An antibody Fv against a mannose-1-phosphate guanyltransferase C-terminal domain-containing protein

Let's begin with the surface our antibody covers. It is a patch of loops, mixing charged, polar and hydrophobic side chains, on a mannose-1-phosphate guanyltransferase C-terminal domain-containing protein from Ecdysozoa. Every structure and outcome here is a prediction, with no experiment behind it.

Here is the target: MCDEFDVIFRNPWLFQIDPTAKIGPNVSVGAKARIAAGVRVRESIVLAEAIINEHACVLHSVIGWRSVVGAWARVEGTPVSPNPNIPFAKLDNKPLFNIDGRLNPSLTILGSDVHVPAETVILNSIVLPYKELTASYKNQIIL

And here is our starting Fv: VH: QVQLVQSGAEVKKPGASVKVSCKAFGYTFDYRRVHWVRQAPGQGLEWVGWIYMYVDRTNYAQKFQGRVTMTRDTSISTAYMELSRLRSDDTAVYYCARPKDGGTNGFIWGQGTMVTVSS VL: DIQMTQSPSSVSASVGDRVTIACRASESILLGLNWYQQRPGKAPQLLIYAASNLESGVPSRFSGSGSGTDFTLTINSLQPEDFATYYCQQDAGRSWTFGGGTKLEIK

Backbone model:
Amino acid sequence: MCDEFDVIFRNPWLFQIDPTAKIGPNVSVGAKARIAAGVRVRESIVLAEAIINEHACVLHSVIGWRSVVGAWARVEGTPVSPNPNIPFAKLDNKPLFNIDGRLNPSLTILGSDVHVPAETVILNSIVLPYKELTASYKNQIIL
Amino acid sequence: QVQLVQSGAEVKKPGASVKVSCKAFGYTFDYRRVHWVRQAPGQGLEWVGWIYMYVDRTNYAQKFQGRVTMTRDTSISTAYMELSRLRSDDTAVYYCARPKDGGTNGFIWGQGTMVTVSS
Amino acid sequence: DIQMTQSPSSVSASVGDRVTIACRASESILLGLNWYQQRPGKAPQLLIYAASNLESGVPSRFSGSGSGTDFTLTINSLQPEDFATYYCQQDAGRSWTFGGGTKLEIK
Repeated sequence: MCDEFDVIFRNPWLFQIDPTAKIGPNVSVGAKARIAAGVRVRESIVLAEAIINEHACVLHSVIGWRSVVGAWARVEGTPVSPNPNIPFAKLDNKPLFNIDGRLNPSLTILGSDVHVPAETVILNSIVLPYKELTASYKNQIIL
Repeated sequence: QVQLVQSGAEVKKPGASVKVSCKAFGYTFDYRRVHWVRQAPGQGLEWVGWIYMYVDRTNYAQKFQGRVTMTRDTSISTAYMELSRLRSDDTAVYYCARPKDGGTNGFIWGQGTMVTVSS
Repeated sequence: DIQMTQSPSSVSASVGDRVTIACRASESILLGLNWYQQRPGKAPQLLIYAASNLESGVPSRFSGSGSGTDFTLTINSLQPEDFATYYCQQDAGRSWTFGGGTKLEIK
């Protein structure tokens, strides 16, 4: 269920957000970001000048500056809920990788100037800046 | 399968401009970049820049800033690279390249366009 | 721009030999290093991506290693079709840059 009260816009007068897009809850949208028709964004940070093309889905992710998410693409992470009743120093440490060497479920993070092609899925992955992706990725670090 | 076909060879004088075209066939819809790379005779590969087909953004190598302009015409699936104020050391084969579809990390390259700059 | 220094510029070898080609980046590119093979008159073909991963269809005699600034392409047991020019290329920065190339010639 989207809660639009938790959406934070940076310089809202400079956004280009299509009226059919569904944004929230817990979304921050950077200056000059463009969000096209039919897009859904939840639990995510969209940094300045990012472009999210029509019908893309962005969940539990960070979209780096000037990154472009193609139409009908899905950029998704797996939520990790903080527990404020556990002292920060006592949080459980999870391995970053499983026994097979793949990244365990986490937020998906796109660095600056990343291109996600149309109709692909980026799931639980970390993509360094300037990468031009060519396919779908799951549980990978793309260097 | 996507195929990139470039315009034919050009002979130019110093100071002129050249515009090379790269037309895609079998192109599936996406927002991919088209890269331009050149190779002088007997020399290595040199990246010139990229242009998005469906986003108004380009990125040029610092060496070519101010001399290169990349454009596109999406209605005919064609990318263009124009290099101005040509010098003899701009003589090279100019390639366009686009990422492959379907989960591979390679590129599909055009056949190359020889540009010769001579007095 | 990230400079890529490739060595040697040429190497002579015989079929069956092991050849090693080095590539050095002017700053850390982590694993953002690709290796290409180019035969005369042809466009480059990808061999290795992300420093050590073989592209589909590439023979297992090719291998890549390294991270950060120093990278190596190794060809074990050279075959006649391996005599070509090899390039490293970084894709970690805002721009692509290529190494100067290594021409592998038959001895």

Antibody residues are marked VH or VL, and numbering is sequential along each chain. At the outset, VH lies across target I51, R66, H115 and E132, while VL meets target Y130, K131 and L143. Each mutant is made from the best design so far, which we'll call the template.

1. We start with VL L30F, which is predicted to hurt binding badly. The leucine, in CDR-L1, only grazes target L128 and L143. With phenylalanine, the antibody cannot be placed reliably on the target. The ring may be too bulky, but such faint contacts don't explain so large a loss. We keep leucine.

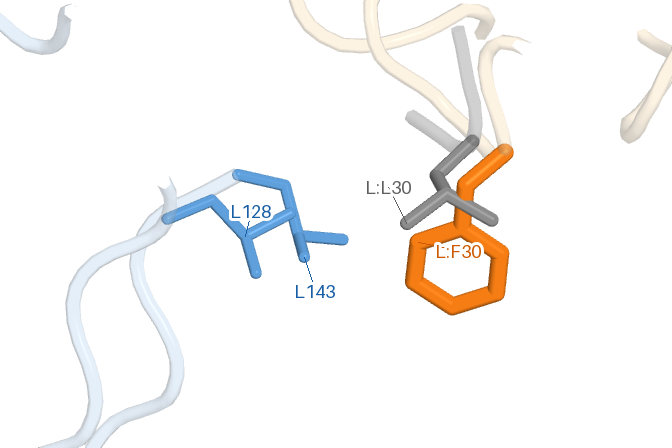
VL L30F beside target L128 and L143, with the old side chain in gray, the new one in orange and target residues in blue. Throughout, dashed lines are the polar contacts of just the one model drawn; only those that persist from model to model count as bonds in the text.

2. The VL D91M mutant's modelled grip on the target is far looser than before. In CDR-L3, the aspartate forms a salt bridge with target K131. Methionine has no charge to offer that lysine, which plausibly explains why no convincing complex emerges. The aspartate stays.

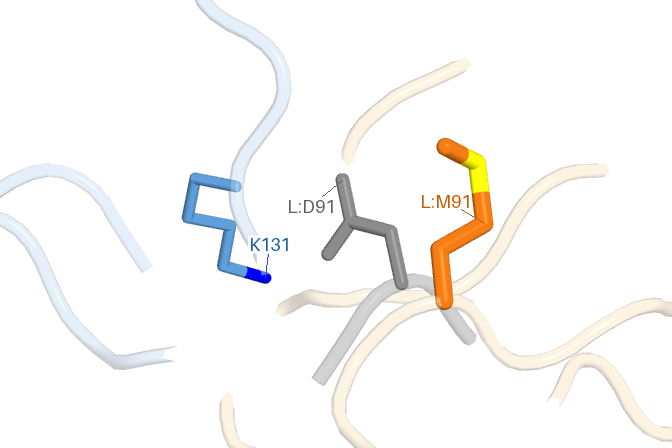
VL D91M with target K131.

3. Next comes VH R57H, with a large predicted loss in affinity. This CDR-H2 arginine hydrogen-bonds to the backbone of target E49 and R66 while lying against target I51 and R66. Histidine leaves the binding geometry uncertain, perhaps because it is too short to do both jobs. The template is unchanged.

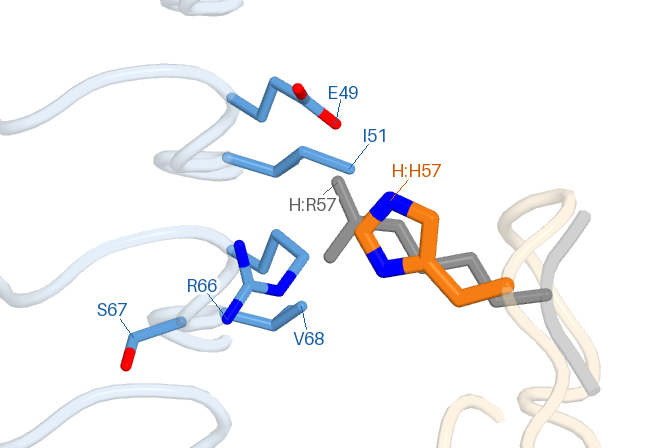
VH R57H among target E49, I51, R66, S67 and V68.

4. After VL R94V, binding is expected to be sharply reduced. The CDR-L3 arginine rests against target Y130, and a long, cationic side chain is a natural partner for an aromatic ring. A short, branched valine probably cannot replace it, though we have no dependable model of the mutant complex. We retain arginine.

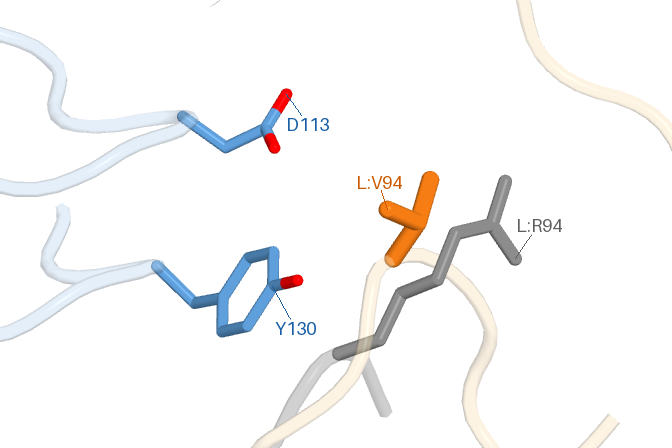
VL R94V near target D113 and Y130.

5. The VH R57S mutant's affinity is estimated to be far below the template's. As with histidine, no trustworthy arrangement appears. Serine presumably can neither reach the backbone of target E49 and R66 nor cover target I51 as arginine does. Both replacements suggest that reach matters, and arginine stays.

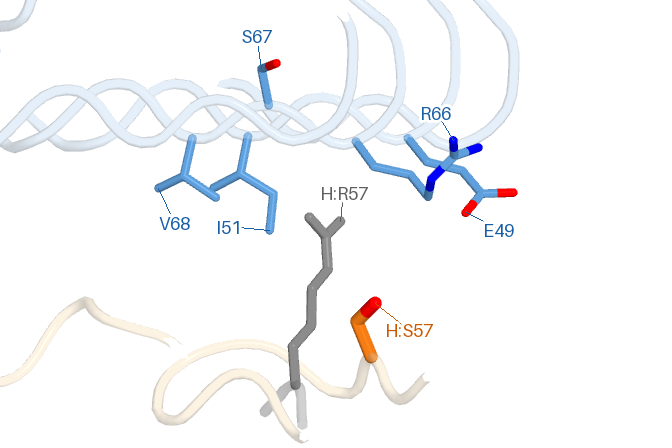
VH R57S with target E49, I51, R66, S67 and V68.

6. Now take VH R32V, which greatly harms predicted binding. The arginine, in CDR-H1, lies against target H115 and P117. Valine may be too short to span those rings, but the mutant's placement is too uncertain for us to see what it does instead. We set it aside.

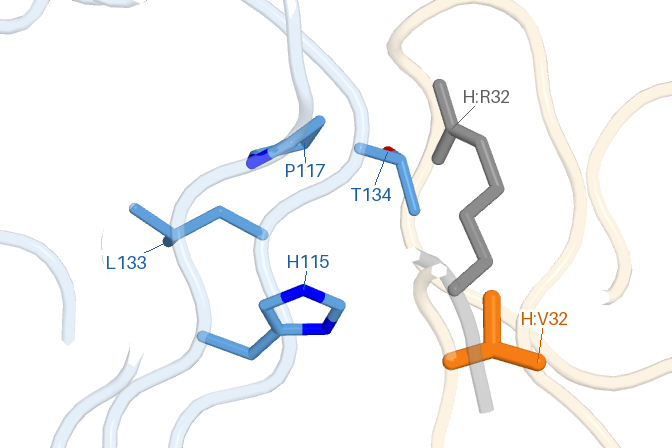
VH R32V alongside target H115, P117, L133 and T134.

7. With VH D30L, the computed hold on the target is much weaker. This CDR-H1 aspartate only brushes target A118, yet leucine leaves us without a well-defined complex. The contacts don't account for that, although the aspartate might help shape its own loop. We still have our starting template.

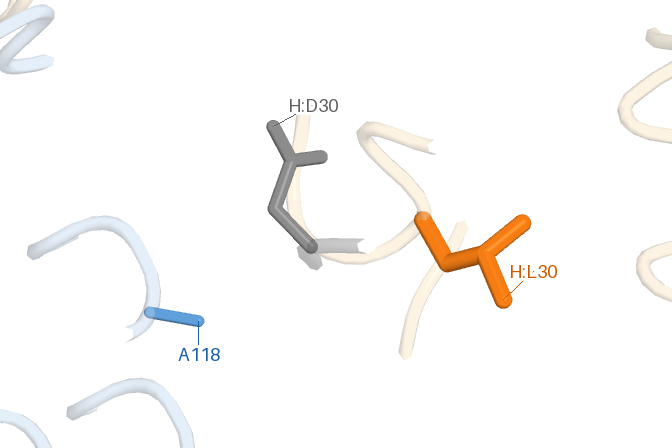
VH D30L near target A118, with the mutant laid onto the earlier design's pose.

8. VL W96R, assessed against the target, gives a predicted gain in affinity. The CDR-L3 tryptophan has no lasting contact with the target, whereas arginine hydrogen-bonds to the backbone of target Y130 and forms a salt bridge with target E132. Elsewhere, VH R33 gains its own salt bridge to that glutamate, and VH G103 a backbone hydrogen bond to target T134, while VH Y31 lets go of target N53 and E54. Positive charge around target E132 seems to be worth that trade. This mutant becomes the template.

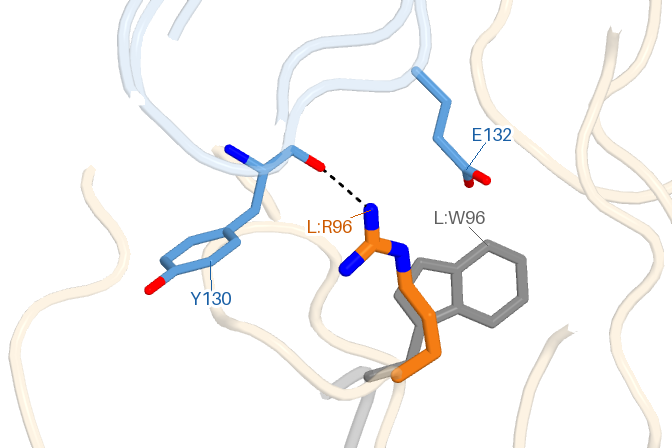
VL W96R with target Y130 and E132.

9. Binding after VH P99L is predicted to improve. The CDR-H3 proline sits against target E132; leucine keeps that contact and extends to target T134. VH Y31 also settles against target A71, while VL L30 loses contact with target L143. The longer hydrophobic side chain likely fills the space along this target loop better. We carry it forward with VL W96R.

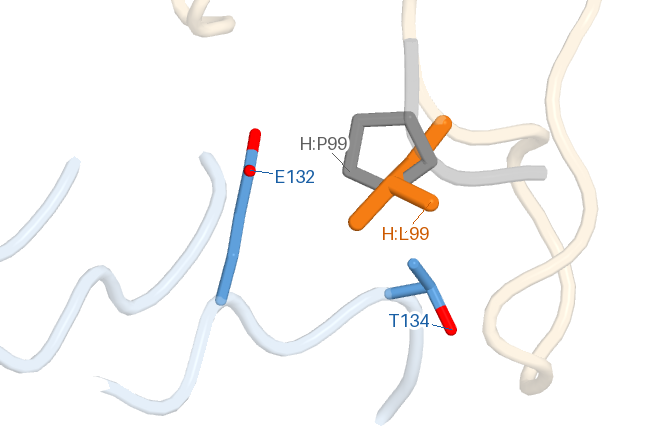
VH P99L beside target E132 and T134.

10. For VL G93S, estimated affinity is close to the template's. Glycine and serine alike only skim target Y130 from CDR-L3, so the added hydroxyl apparently finds little to do. We stay with glycine.

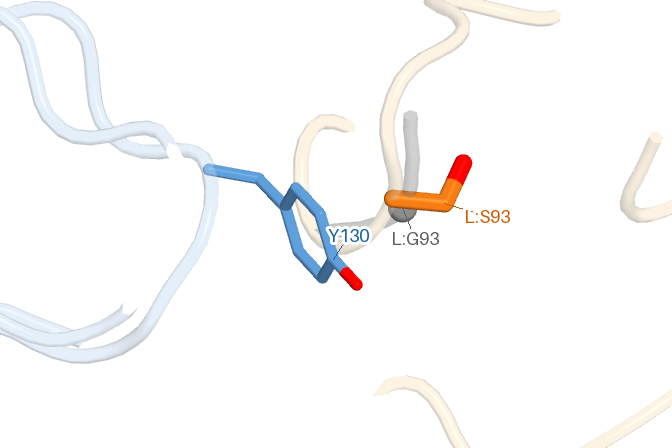
VL G93S next to target Y130.

11. We turn to VH D101Y, which neither helps nor hurts predicted binding. The CDR-H3 aspartate hardly reaches target T134. Tyrosine leans on target P117 and hydrogen-bonds to the backbone of target A118. Why those additions bring no benefit is unclear, so notice that new contacts alone don't make a better design. The template keeps aspartate.

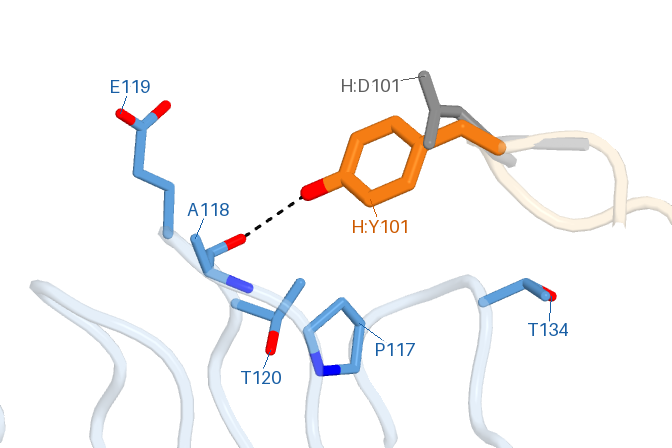
VH D101Y among target P117, A118, E119, T120 and T134.

12. The VH Y52S mutant's modelled grip is tighter than before. The CDR-H2 tyrosine presses against target V68 and H115, and serine makes no persistent contact at all. But consider the neighbours: VH Y54 takes over target H115, and VH V55 takes over target V68. VH K100 also gains a backbone hydrogen bond to target T134. In exchange, VH Y31 loses its contact with target A71 and its backbone hydrogen bond to target H115, and VH R33 loses its bond to the backbone of target D113. Removing the large ring may let the loops seat themselves better. This is our new template.

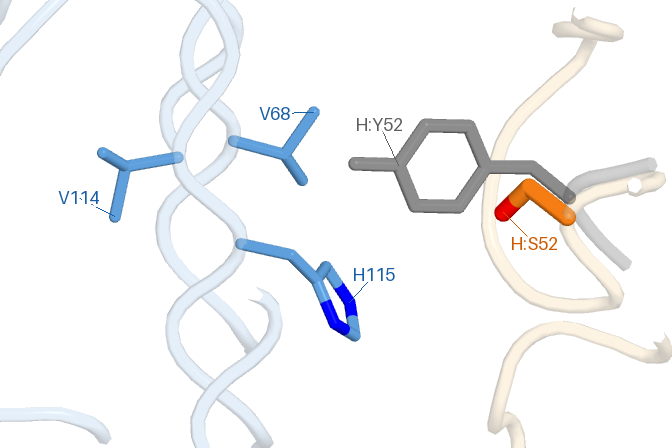
VH Y52S with target V68, V114 and H115.

13. VH R57W brings a loss in computed affinity. Tryptophan still covers target I51 and R66, but lacks arginine's hydrogen bonds to the backbone of target E49 and R66. VH H35 also loses its hydrogen bond to target E132, and VH V55 parts from target V68. New bonds from VH R33 to the backbone of target D113 and Y130, and contact between VL L31 and target L143, evidently don't compensate. The preserved packing may explain why this setback is milder than those with histidine or serine, though the template differs. We keep arginine.

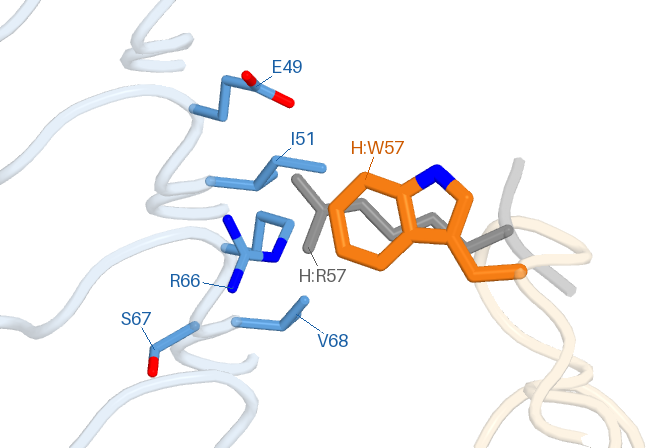
VH R57W amid target E49, I51, R66, S67 and V68.

14. After VL L31V, expected binding is essentially unchanged. In the current template, this CDR-L1 leucine only just meets target L143. Valine sits against it more fully, but exchanging one aliphatic side chain for another seems to matter little here. Leucine remains.

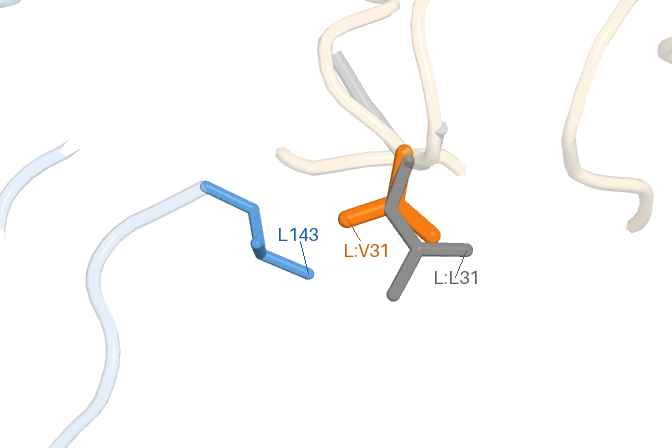
VL L31V beside target L143.

15. The VH G102I mutant's affinity is estimated to be far lower than the template's. The CDR-H3 glycine pairs with target T134 through a backbone-to-backbone hydrogen bond. Isoleucine holds no stable contact, and the backbone bonds from VH K100 and VH G103 to that threonine vanish too. Glycine probably permits a close approach or a loop shape that a bulky, branched residue cannot. We leave it in place.

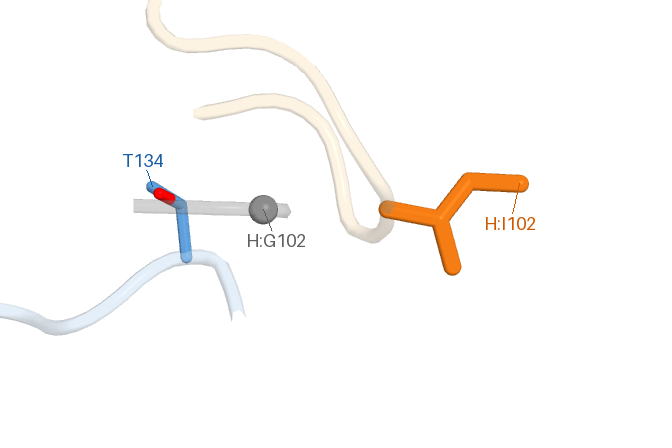
VH G102I near target T134, with the old binder laid onto the new pose.

So our best design combines VH Y52S/P99L with VL W96R. It is predicted to bind far better than the start, and its interface is modelled with confidence.

Here is its sequence: VH: QVQLVQSGAEVKKPGASVKVSCKAFGYTFDYRRVHWVRQAPGQGLEWVGWISMYVDRTNYAQKFQGRVTMTRDTSISTAYMELSRLRSDDTAVYYCARLKDGGTNGFIWGQGTMVTVSS VL: DIQMTQSPSSVSASVGDRVTIACRASESILLGLNWYQQRPGKAPQLLIYAASNLESGVPSRFSGSGSGTDFTLTINSLQPEDFATYYCQQDAGRSRTFGGGTKLEIK

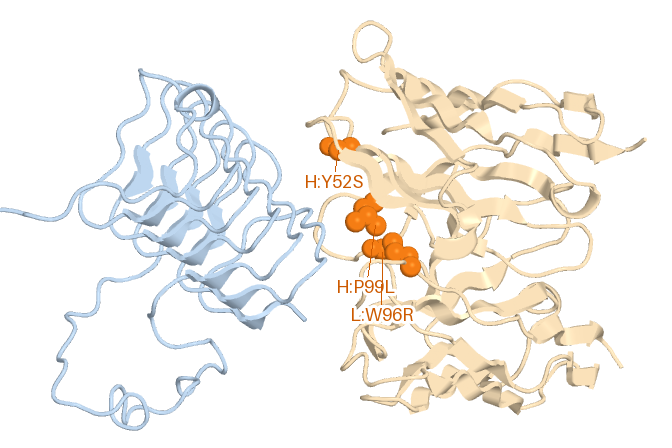
The whole final complex, with the target in pale blue, the binder in pale orange and the side chains that differ from the start as orange spheres.

What, then, does this target want? Along its loop from Y130 to T134, the predictions favor arginine at VL 94 against target Y130, and an acidic VL D91 opposite target K131. Around target E132, they favor hydrogen bonding from VH R33 and VH H35, with hydrophobic leucine at VH 99. They also prefer arginine to tryptophan at VL 96, although the contacts it makes on arrival are not among those of the final model. Target T134 is held by the backbone of VH K100, G102 and G103, with the long side chain of VH R32 alongside.

Across the site, the predictions favor arginine at VH 57, which both covers target I51 and bonds to the nearby backbone. They prefer a small serine at VH 52, leaving aromatic VH Y54 to meet target G70 and H115, and aliphatic VH V55 to meet target I51 and V68.

They argue against bulk at VH 102, removing the charge at VL 91, and shortening the arginines at VH 32, VH 57 or VL 94. And they caution us against assuming that a residue with little contact is free to change: VH D30L and VL L30F both carry a heavy predicted cost.